Single swaps in a minibinder designed against TolA

Target, the cell envelope integrity protein TolA of Acinetobacter beijerinckii (possibly one domain of it): MNLEKIVLFAGLIILSNSIFAQMKDVVVPKTVLKTAEEQKEIRAVAQFKYHVYKKVMSAWNVPENTIGQVAVAKIEFDNDGNIESLVVNSPDPEMISSIEKVIRSEAPYDLPKEDVDLNKYKKLNLSFRSR

Starting binder, 93 residues: SEIELGKKIYVIEINIDGKEYYLVLFAMGKVERDGKEYIEWMVQLIRRDEKGKLDYISIDVAEVPKDKSPEEILEEIKERILKDPEYKKFWIQ

The predicted pose of the binder on its target:
């Protein structure tokens, strides 16, 4: 363990130098990808949540004087793809208001309609980085 | 070797507060910034429920330089979750 950054941001990974770090607790994956059905489900959930991410990020009006800030939105959808719960964590109220606005304005979101467990799609965390 | 979008799922196990989770990567897209190419990795935190079905706890998108391996990405996320309480709260809250 040789790199520490006191940065509370998701979605950005910084590798500042080559590391020959000993991997102390490397765990060989053994269970999640046993069946084609599980892999298909994982892909479907990822594709939906990525679609939401791209829809929101392309429409976000980034507030002035926030460059470099990161905010985190926690979203819960109802069964119709409307927003049931939305919490945005940022110390900057302009980040909070702009993110709440874009997430609500892009609703409803197209949840799968039949033959799936919707609870697998209804929660999403998104990191918003001002650039 | 090149990372192919939408093909392979990469998985590592992580124990958080005595519970077993899986960190799962899936390459979803590419973006370019200032002439450098990045991959948009979907990062999922998953566990099995009492019936053995997948429960999707958290998800995020990470933009990572094209040449960083998925094994490196998974290990860095895992170490950060285990060592940084605020980052852990993002994932399991």
């Amino acid at each position: 363990m040789n790199l520490e950054k006191i940065v509370l941001f998701a979605g950005l990974i910084i590798l500042s130098n080559s590391i020959f770090a000993q991997m102390k607790d490397v765990v060989v994956p053994k269970t999640v990808l046993k069946t084609a059905e599980e892999q298909k489900e994982i892909r479907a959930v990822a594709q939906f949540k990525y679609h939401v991410y791209k829809k929101v990020m392309s429409a976000w009006n980034v507030p002035e004087n926030t460059i470099g800030q990161v905010a985190v939105a926690k979203i819960e959808f109802d069964n119709d793809g409307n927003i049931e719960s939305l919490v945005v964590n940022s110390p900057d109220p302009e980040m909070i208001s702009s993110i709440e606005k874009v997430i609500r304005s892009e609703a409803p979101y197209d949840l799968p309609k039949e033959d799936v467990d919707l609870n697998k799609y209804k929660k999403l965390n998104l990191s918003f980085r001002s650039r | 070797s090149e990372i192919e979008l939408g093909k392979k799922i990469y998985v590592i196990e992580i124990n958080i507060d005595g519970k077993e989770y899986y960190l799962v990567l899936f390459a979803m897209g590419k973006v370019e910034r200032d002439g450098k190419e990045y991959i948009e990795w979907m990062v999922q935190l998953i566990r099995r429920d009492e019936k053995g079905k997948l429960d999707y706890i958290s998800i995020d998108v990470a933009e990572v330089p094209k040449d960083k391996s998925p094994e490196e990405i998974l290990e860095e996320i895992k170490e950060r979750i285990l060592k940084d309480p605020e980052y852990k709260k993002f994932w399991i809250q």

The site centers on the target helix spanning Glu38 to Lys54, which faces the binder's β-sheet. Beside it lie target loop residues such as Leu33 and strand residues including Val72, Lys74 and Lys123 to Ser127. All structures here, and all gains, losses and ties, are computed rather than measured. Each variant makes one swap in the current lead, initially the starting binder, and is compared with that lead.

Variant 1, p.Phe90Glu. Phe90, in the binder's second helix, rests against target Val72 and Asn125 and forms a backbone hydrogen bond to the latter. Predicted affinity is essentially unchanged, and the swap is not kept. Glutamate only grazes these residues and target Asn89, suggesting that the aromatic contact contributes little.

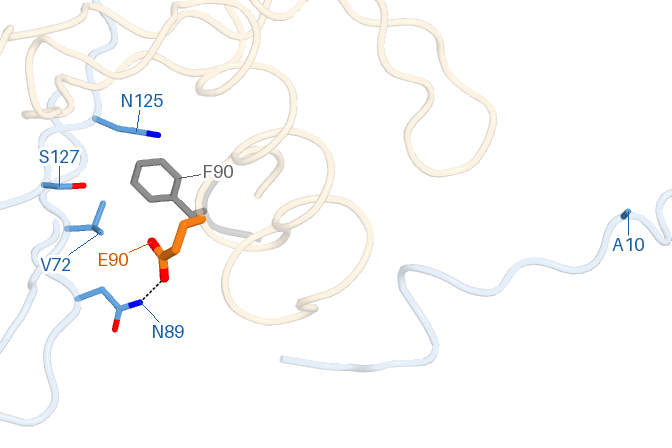
p.Phe90Glu near target Val72, Asn89 and Asn125, with the old side chain gray, the new one orange and target residues blue. Dashes in these pictures mark polar contacts in a single prediction; the discussion ignores those that don't recur across predictions.

Variant 2, p.Tyr56Phe. From the binder's fourth strand, Tyr56 lies against target Glu41, Ile42, Val45 and Lys120, hydrogen-bonding to Glu41 and the Ile42 backbone. The swap is computed to be neutral, so tyrosine stays. In a shifted pose, phenylalanine keeps the packing without the hydrogen bonds, so the hydroxyl appears dispensable.

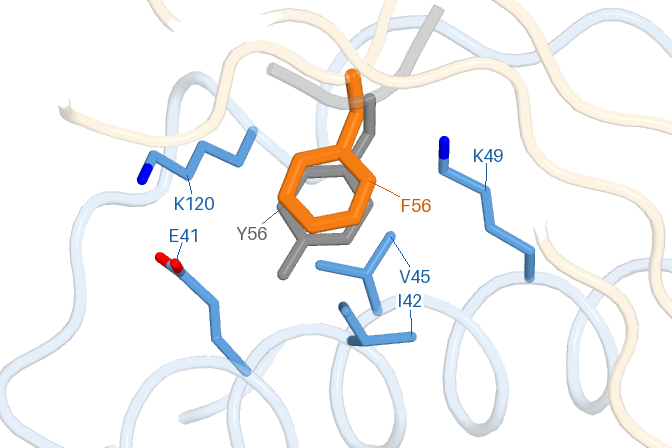
p.Tyr56Phe with target Glu41, Ile42, Val45 and Lys120.

Variant 3, p.Gln44Met. Gln44, on the binder's third strand, skims target Ile42, Val45 and Ala46. Predicted binding holds level, and the current lead stands. Methionine settles against all three, the pose moves, and binder Arg48 gains a hydrogen bond to the target's Val32 backbone. A nonpolar chain should suit this patch, and the contacts do not explain the tie.

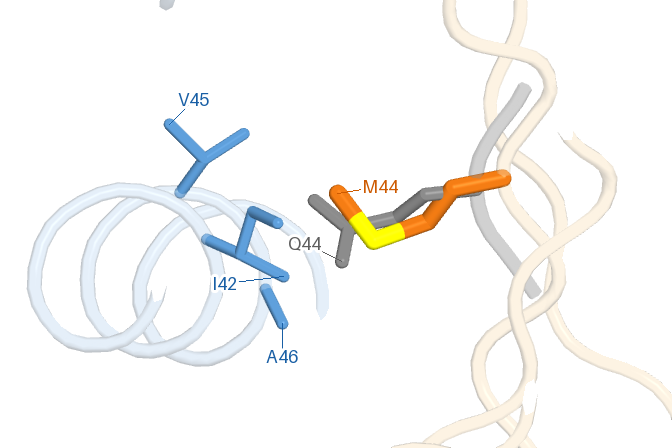
p.Gln44Met with target Ile42, Val45 and Ala46.

Variant 4, p.Glu40Asp. Glu40, on the binder's third strand, contacts and hydrogen-bonds to target Tyr50 and forms a salt bridge with target Lys54. The computed effect is negligible, and glutamate is retained. The shorter acid keeps both Tyr50 interactions but loses the bridge, while a pose shift brings binder Val61 against Tyr50. The bridge may be worth little, or the new contact may offset its loss.

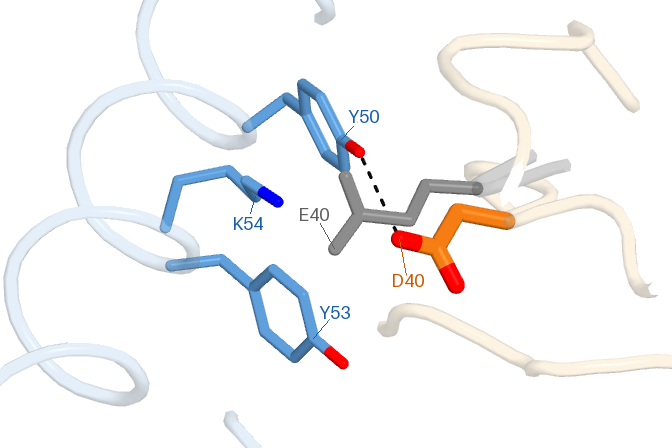
p.Glu40Asp with target Tyr50, Tyr53 and Lys54.

Variant 5, p.Glu40Lys. This reverses the charge of the binder glutamate that engages target Tyr50 and Lys54. Predicted affinity is about the same, and the swap is dropped. Lysine merely brushes Tyr50, and binder Ile9 loses contact with target Arg43. Tolerance of these losses suggests that position 40 carries little of the interface.

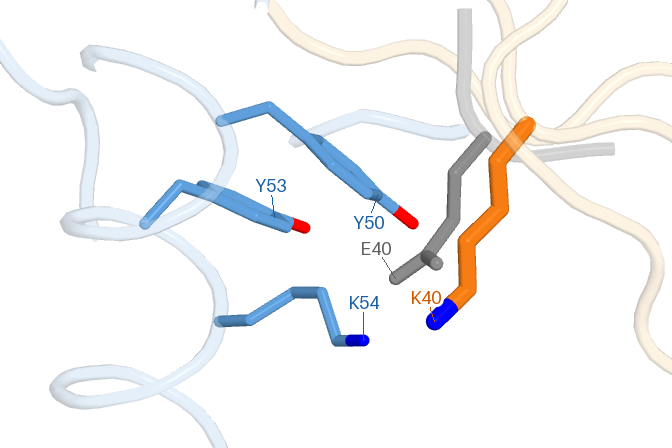
p.Glu40Lys with target Tyr50, Tyr53 and Lys54.

Variant 6, p.Tyr56Thr. The binder's Tyr56 ring spans target Glu41, Ile42, Val45 and Lys120. The swap is predicted to weaken binding and is rejected. Threonine makes only glancing contact with target Val45 and Lys49, and the pose shifts, with a new hydrogen bond from binder Arg48 to the target's Val32 backbone. Since phenylalanine is tolerated, the likely loss is the ring's broad nonpolar surface.

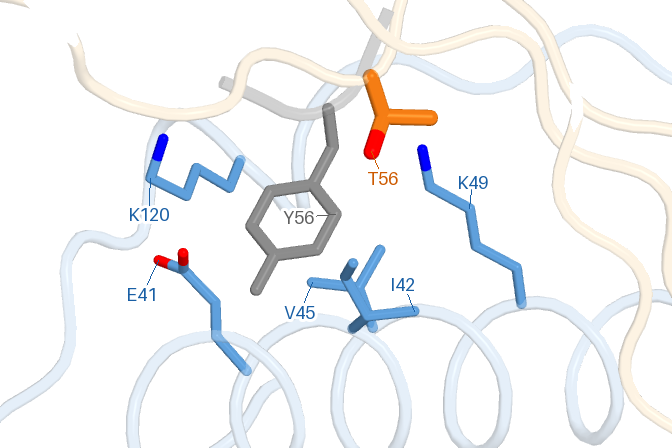
p.Tyr56Thr with target Glu41, Ile42, Val45, Lys49 and Lys120.

Variant 7, p.Phe26Leu. Phe26, on the binder's second strand, leans on target Arg43. Predicted affinity is higher, and this variant becomes the current lead. Leucine touches both Arg43 and Ala46 of the target, and in the altered pose binder Gln44 hydrogen-bonds to the target's Ile42 backbone. The smaller, branched side chain may let the sheet sit more snugly on the helix.

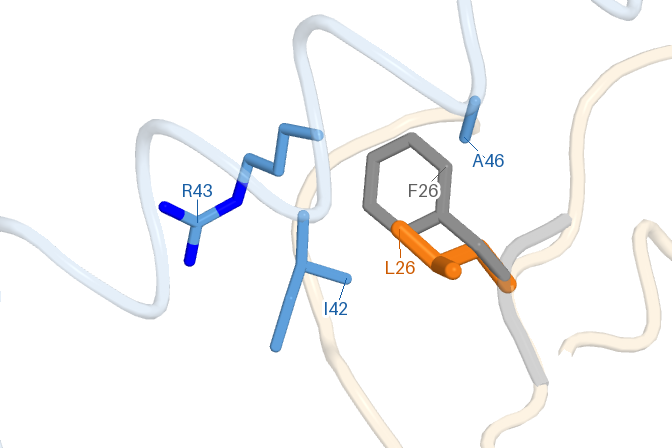
p.Phe26Leu with target Ile42, Arg43 and Ala46, the old binder laid onto the new pose.

Variant 8, p.Glu75Leu. Glu75, in the binder's first helix, has no consistent partner on the target. Predicted binding neither gains nor loses, so the Leu26 design remains the current lead. Leucine meets target Val26 as the pose shifts, but this nonpolar loop contact is probably too peripheral to matter.

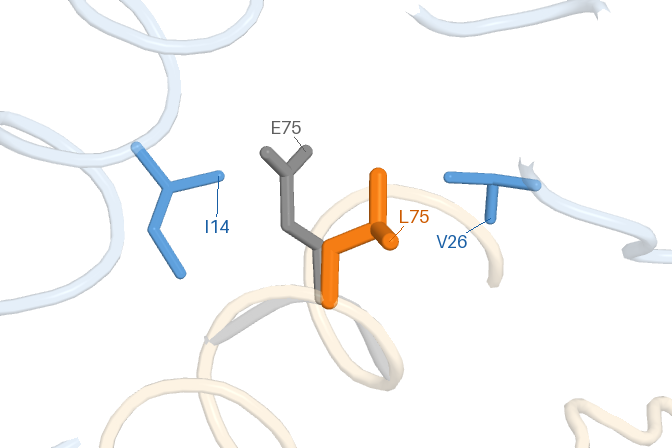
p.Glu75Leu with target Ile14 and Val26, the old binder laid onto the new pose.

Variant 9, p.Lys78Phe. Lys78, in the same binder helix, makes no lasting target contact. The swap is computed to be neutral and is set aside. Although the pose changes, phenylalanine also finds no stable partner, and an unburied ring would be expected to add little.

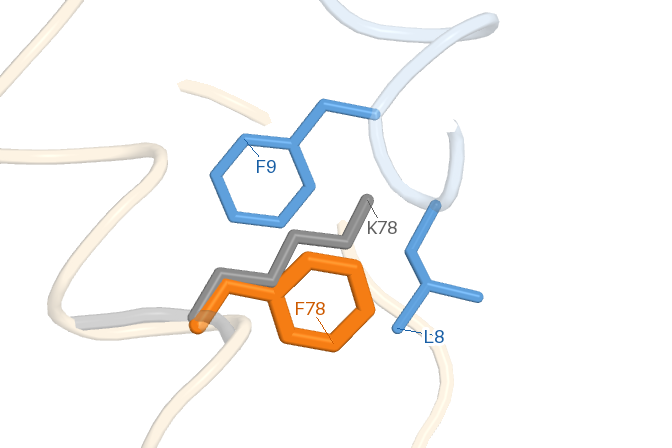
p.Lys78Phe with target Leu8 and Phe9, the old binder laid onto the new pose.

Variant 10, p.Glu13Tyr. Glu13, on the binder's first strand, lightly touches target Val32. Predicted affinity is comparable, and glutamate stays. Tyrosine lies against Val32 in a shifted pose. Binder Tyr22 contacts that valine in the starting design, so a second ring may have little left to cover.

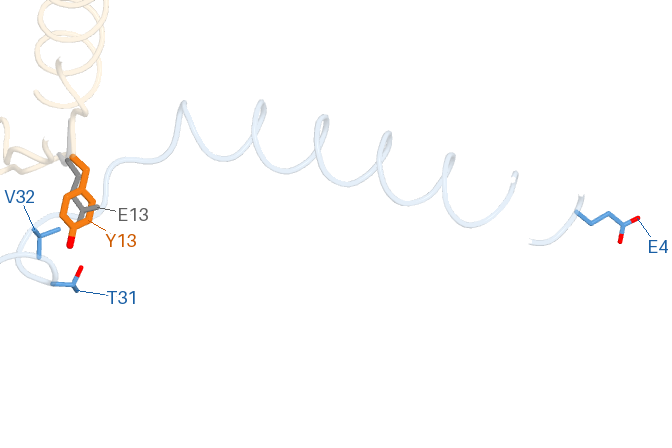
p.Glu13Tyr with target Thr31 and Val32.

Variant 11, p.Ile59Ser. Ile59, on the binder's fourth strand, sits against target Lys49 and Leu124. The swap is predicted to strengthen binding and joins Leu26 in the current lead. Serine trades that packing for a hydrogen bond to the target's Asn125 backbone. The pose shifts, binder Phe90 gains a backbone hydrogen bond to target Lys74, and binder Gln44 loses its bond to target Ile42. A small polar residue plausibly suits the backbone groups of this target strand better than a bulky nonpolar one.

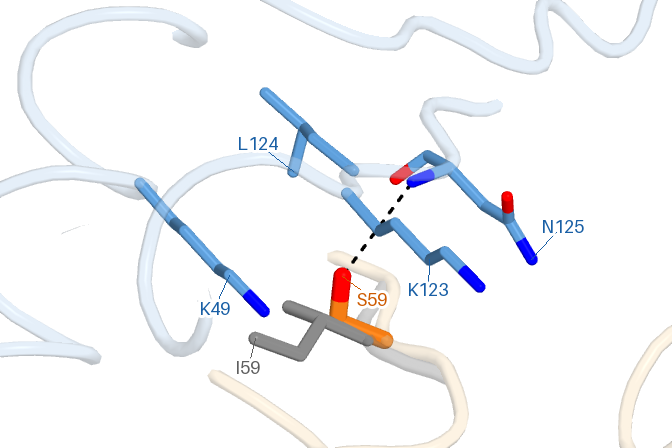
p.Ile59Ser with target Lys49, Leu124 and Asn125, the old binder laid onto the new pose.

Variant 12, p.Ile9Val. Ile9, in a binder loop, touches target Gln39, Ile42 and Arg43. Predicted affinity shows no clear change, and isoleucine is kept. Valine reaches only Ile42, and the backbone hydrogen bond to target Lys74 passes from binder Phe90 to Gln93. The retained hydrophobic contact may be sufficient here.

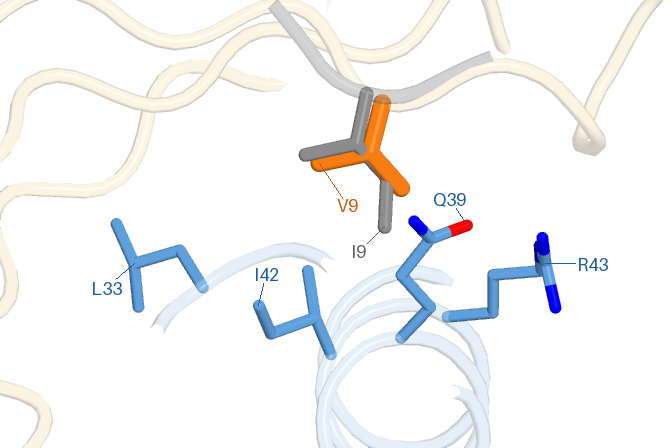
p.Ile9Val with target Gln39, Ile42 and Arg43.

Variant 13, p.Gly52Lys. Gly52, on the binder's fourth strand, has marginal contact with target Glu38. The computed outcome is a tie, leaving the current lead in place. Lysine could in principle pair with that acid, but its contact is just as faint and no salt bridge forms.

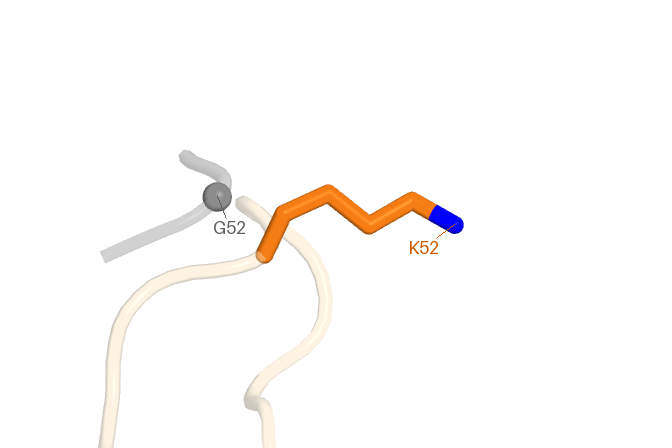
p.Gly52Lys, with no target residue close enough to be drawn.

Variant 14, p.Gly29Ser. Gly29, on the binder's second strand, grazes target Tyr50. The swap has no appreciable effect on predicted binding and is not adopted. Serine rests against Tyr50 and the pose shifts. Binder Glu40 now leans on target Tyr53, while binder Gln44 contacts target Ala46 and regains its bond to the Ile42 backbone. Why these additions bring no gain is unclear.

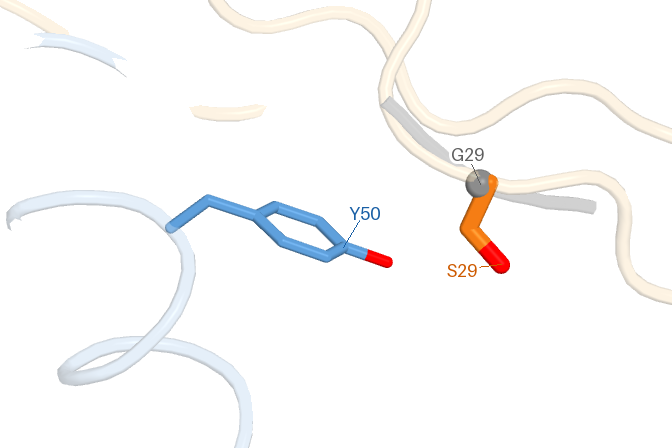
p.Gly29Ser with target Tyr50, the old binder laid onto the new pose.

Variant 15, p.Glu71Met. Glu71, in the binder's first helix, lies against target Val26. Predicted affinity stays level, and glutamate remains. Methionine holds no steady contact, while binder Arg48 comes against target Val32. As with Leu75, contact with target Val26 seems to count for little.

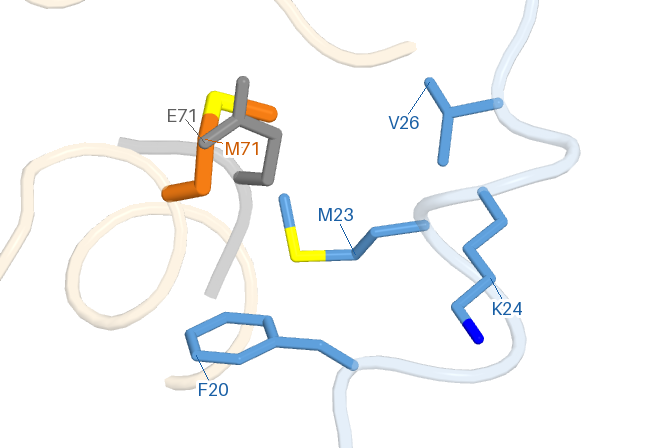
p.Glu71Met with target Phe20, Met23, Lys24 and Val26.

Variant 16, p.Val64Ile. Val64, on the binder's fourth strand, contacts target Ile14. The swap is computed to be neither favorable nor unfavorable and is discarded. Despite its extra carbon, isoleucine loses the contact as the pose moves, suggesting that this contact is minor.

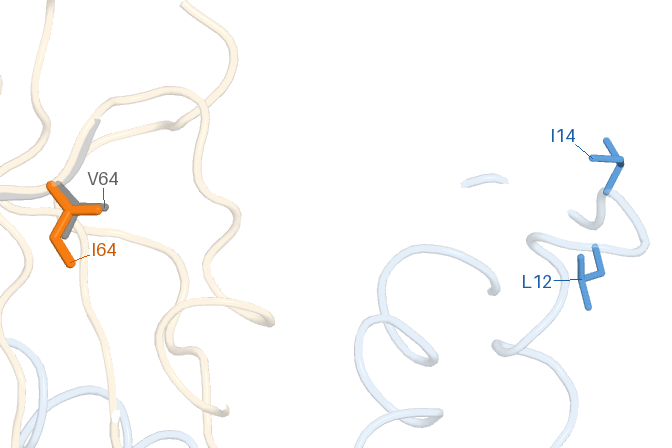
p.Val64Ile with target Leu12 and Ile14.

Variant 17, p.Leu54His. Leu54, on the same binder strand, nestles against target Glu38 and Ile42 and makes a backbone hydrogen bond to target Lys120. Predicted binding is similar, so leucine stays. Histidine preserves the packing in a shifted pose but lacks the hydrogen bond. Filling this space may matter more than the side chain's polarity.

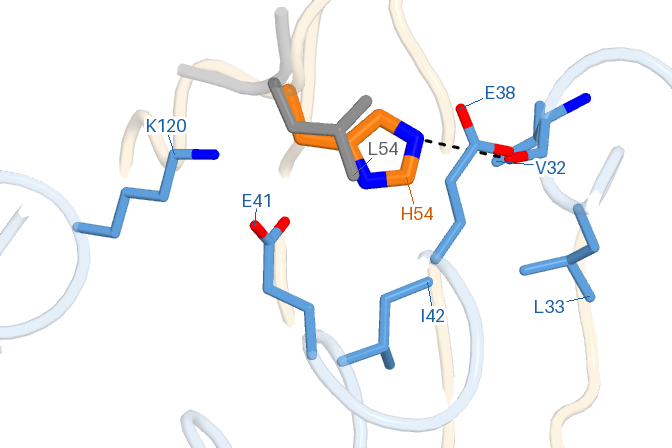
p.Leu54His with target Glu38, Ile42 and Lys120.

Variant 18, p.Glu40Asp. In the current lead, binder Glu40 hydrogen-bonds to target Tyr50 and Tyr53, rests on Tyr50 and pairs with target Lys54. The swap is computed to be neutral in this background too and is not kept. Aspartate retains only the Tyr50 interactions, and binder Val61 again meets Tyr50. The longer reach of glutamate appears unnecessary.

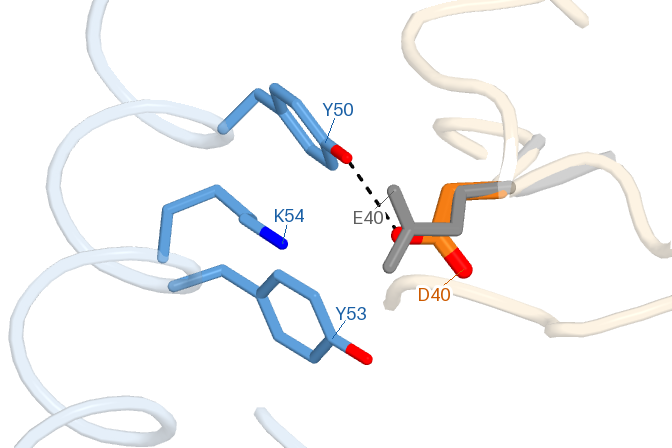
p.Glu40Asp in the current lead, with target Tyr50, Tyr53 and Lys54.

Variant 19, p.Glu40Arg. A long, basic side chain replaces the binder glutamate that links target Tyr50, Tyr53 and Lys54. Predicted affinity is effectively unchanged, and the current lead stands. Arginine lies against both tyrosines and hydrogen-bonds to Tyr53, the salt bridge disappears, and binder Val61 contacts Tyr50. With acids and bases performing alike, charge seems unimportant here.

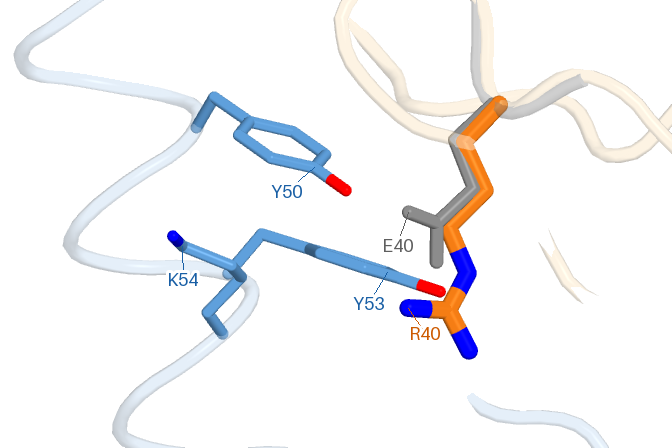
p.Glu40Arg with target Tyr50, Tyr53 and Lys54.

The best design is p.Phe26Leu + p.Ile59Ser. Its predicted binding is far stronger than that of the starting binder, and its interface is modelled with confidence.

Final sequence: SEIELGKKIYVIEINIDGKEYYLVLLAMGKVERDGKEYIEWMVQLIRRDEKGKLDYISSDVAEVPKDKSPEEILEEIKERILKDPEYKKFWIQ

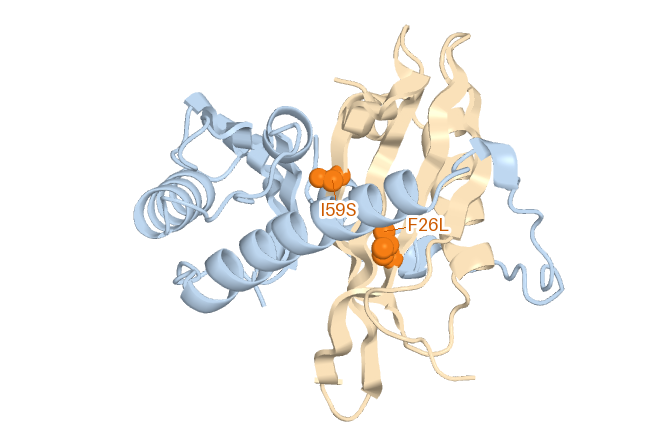
The final complex, with the target pale blue, the binder pale orange and the side chains that differ from the start as orange spheres.

The predictions favor a binder whose sheet fits closely along the target helix and reaches the neighboring strand. Binder position 56 needs a large ring, tyrosine or phenylalanine, over target Glu41, Ile42, Val45 and Lys120. At binder position 26, leucine is favored over phenylalanine against target Arg43 and Ala46. At position 59, the preference is for a small serine that hydrogen-bonds to the target's Asn125 backbone. Binder Met28 and Met42 cover target Ala46 and Tyr50, Ile46 meets target Ile42, and Arg48 and Glu63 pair with target Glu38 and Arg131, respectively, although none of these binder residues is tested by a swap.

The predictions argue against shrinking binder position 56 to threonine or restoring the bulkier residues at 26 and 59. They offer no reward for tuning the charge at binder position 40, or for adding hydrophobic residues at 71, 75 or 78.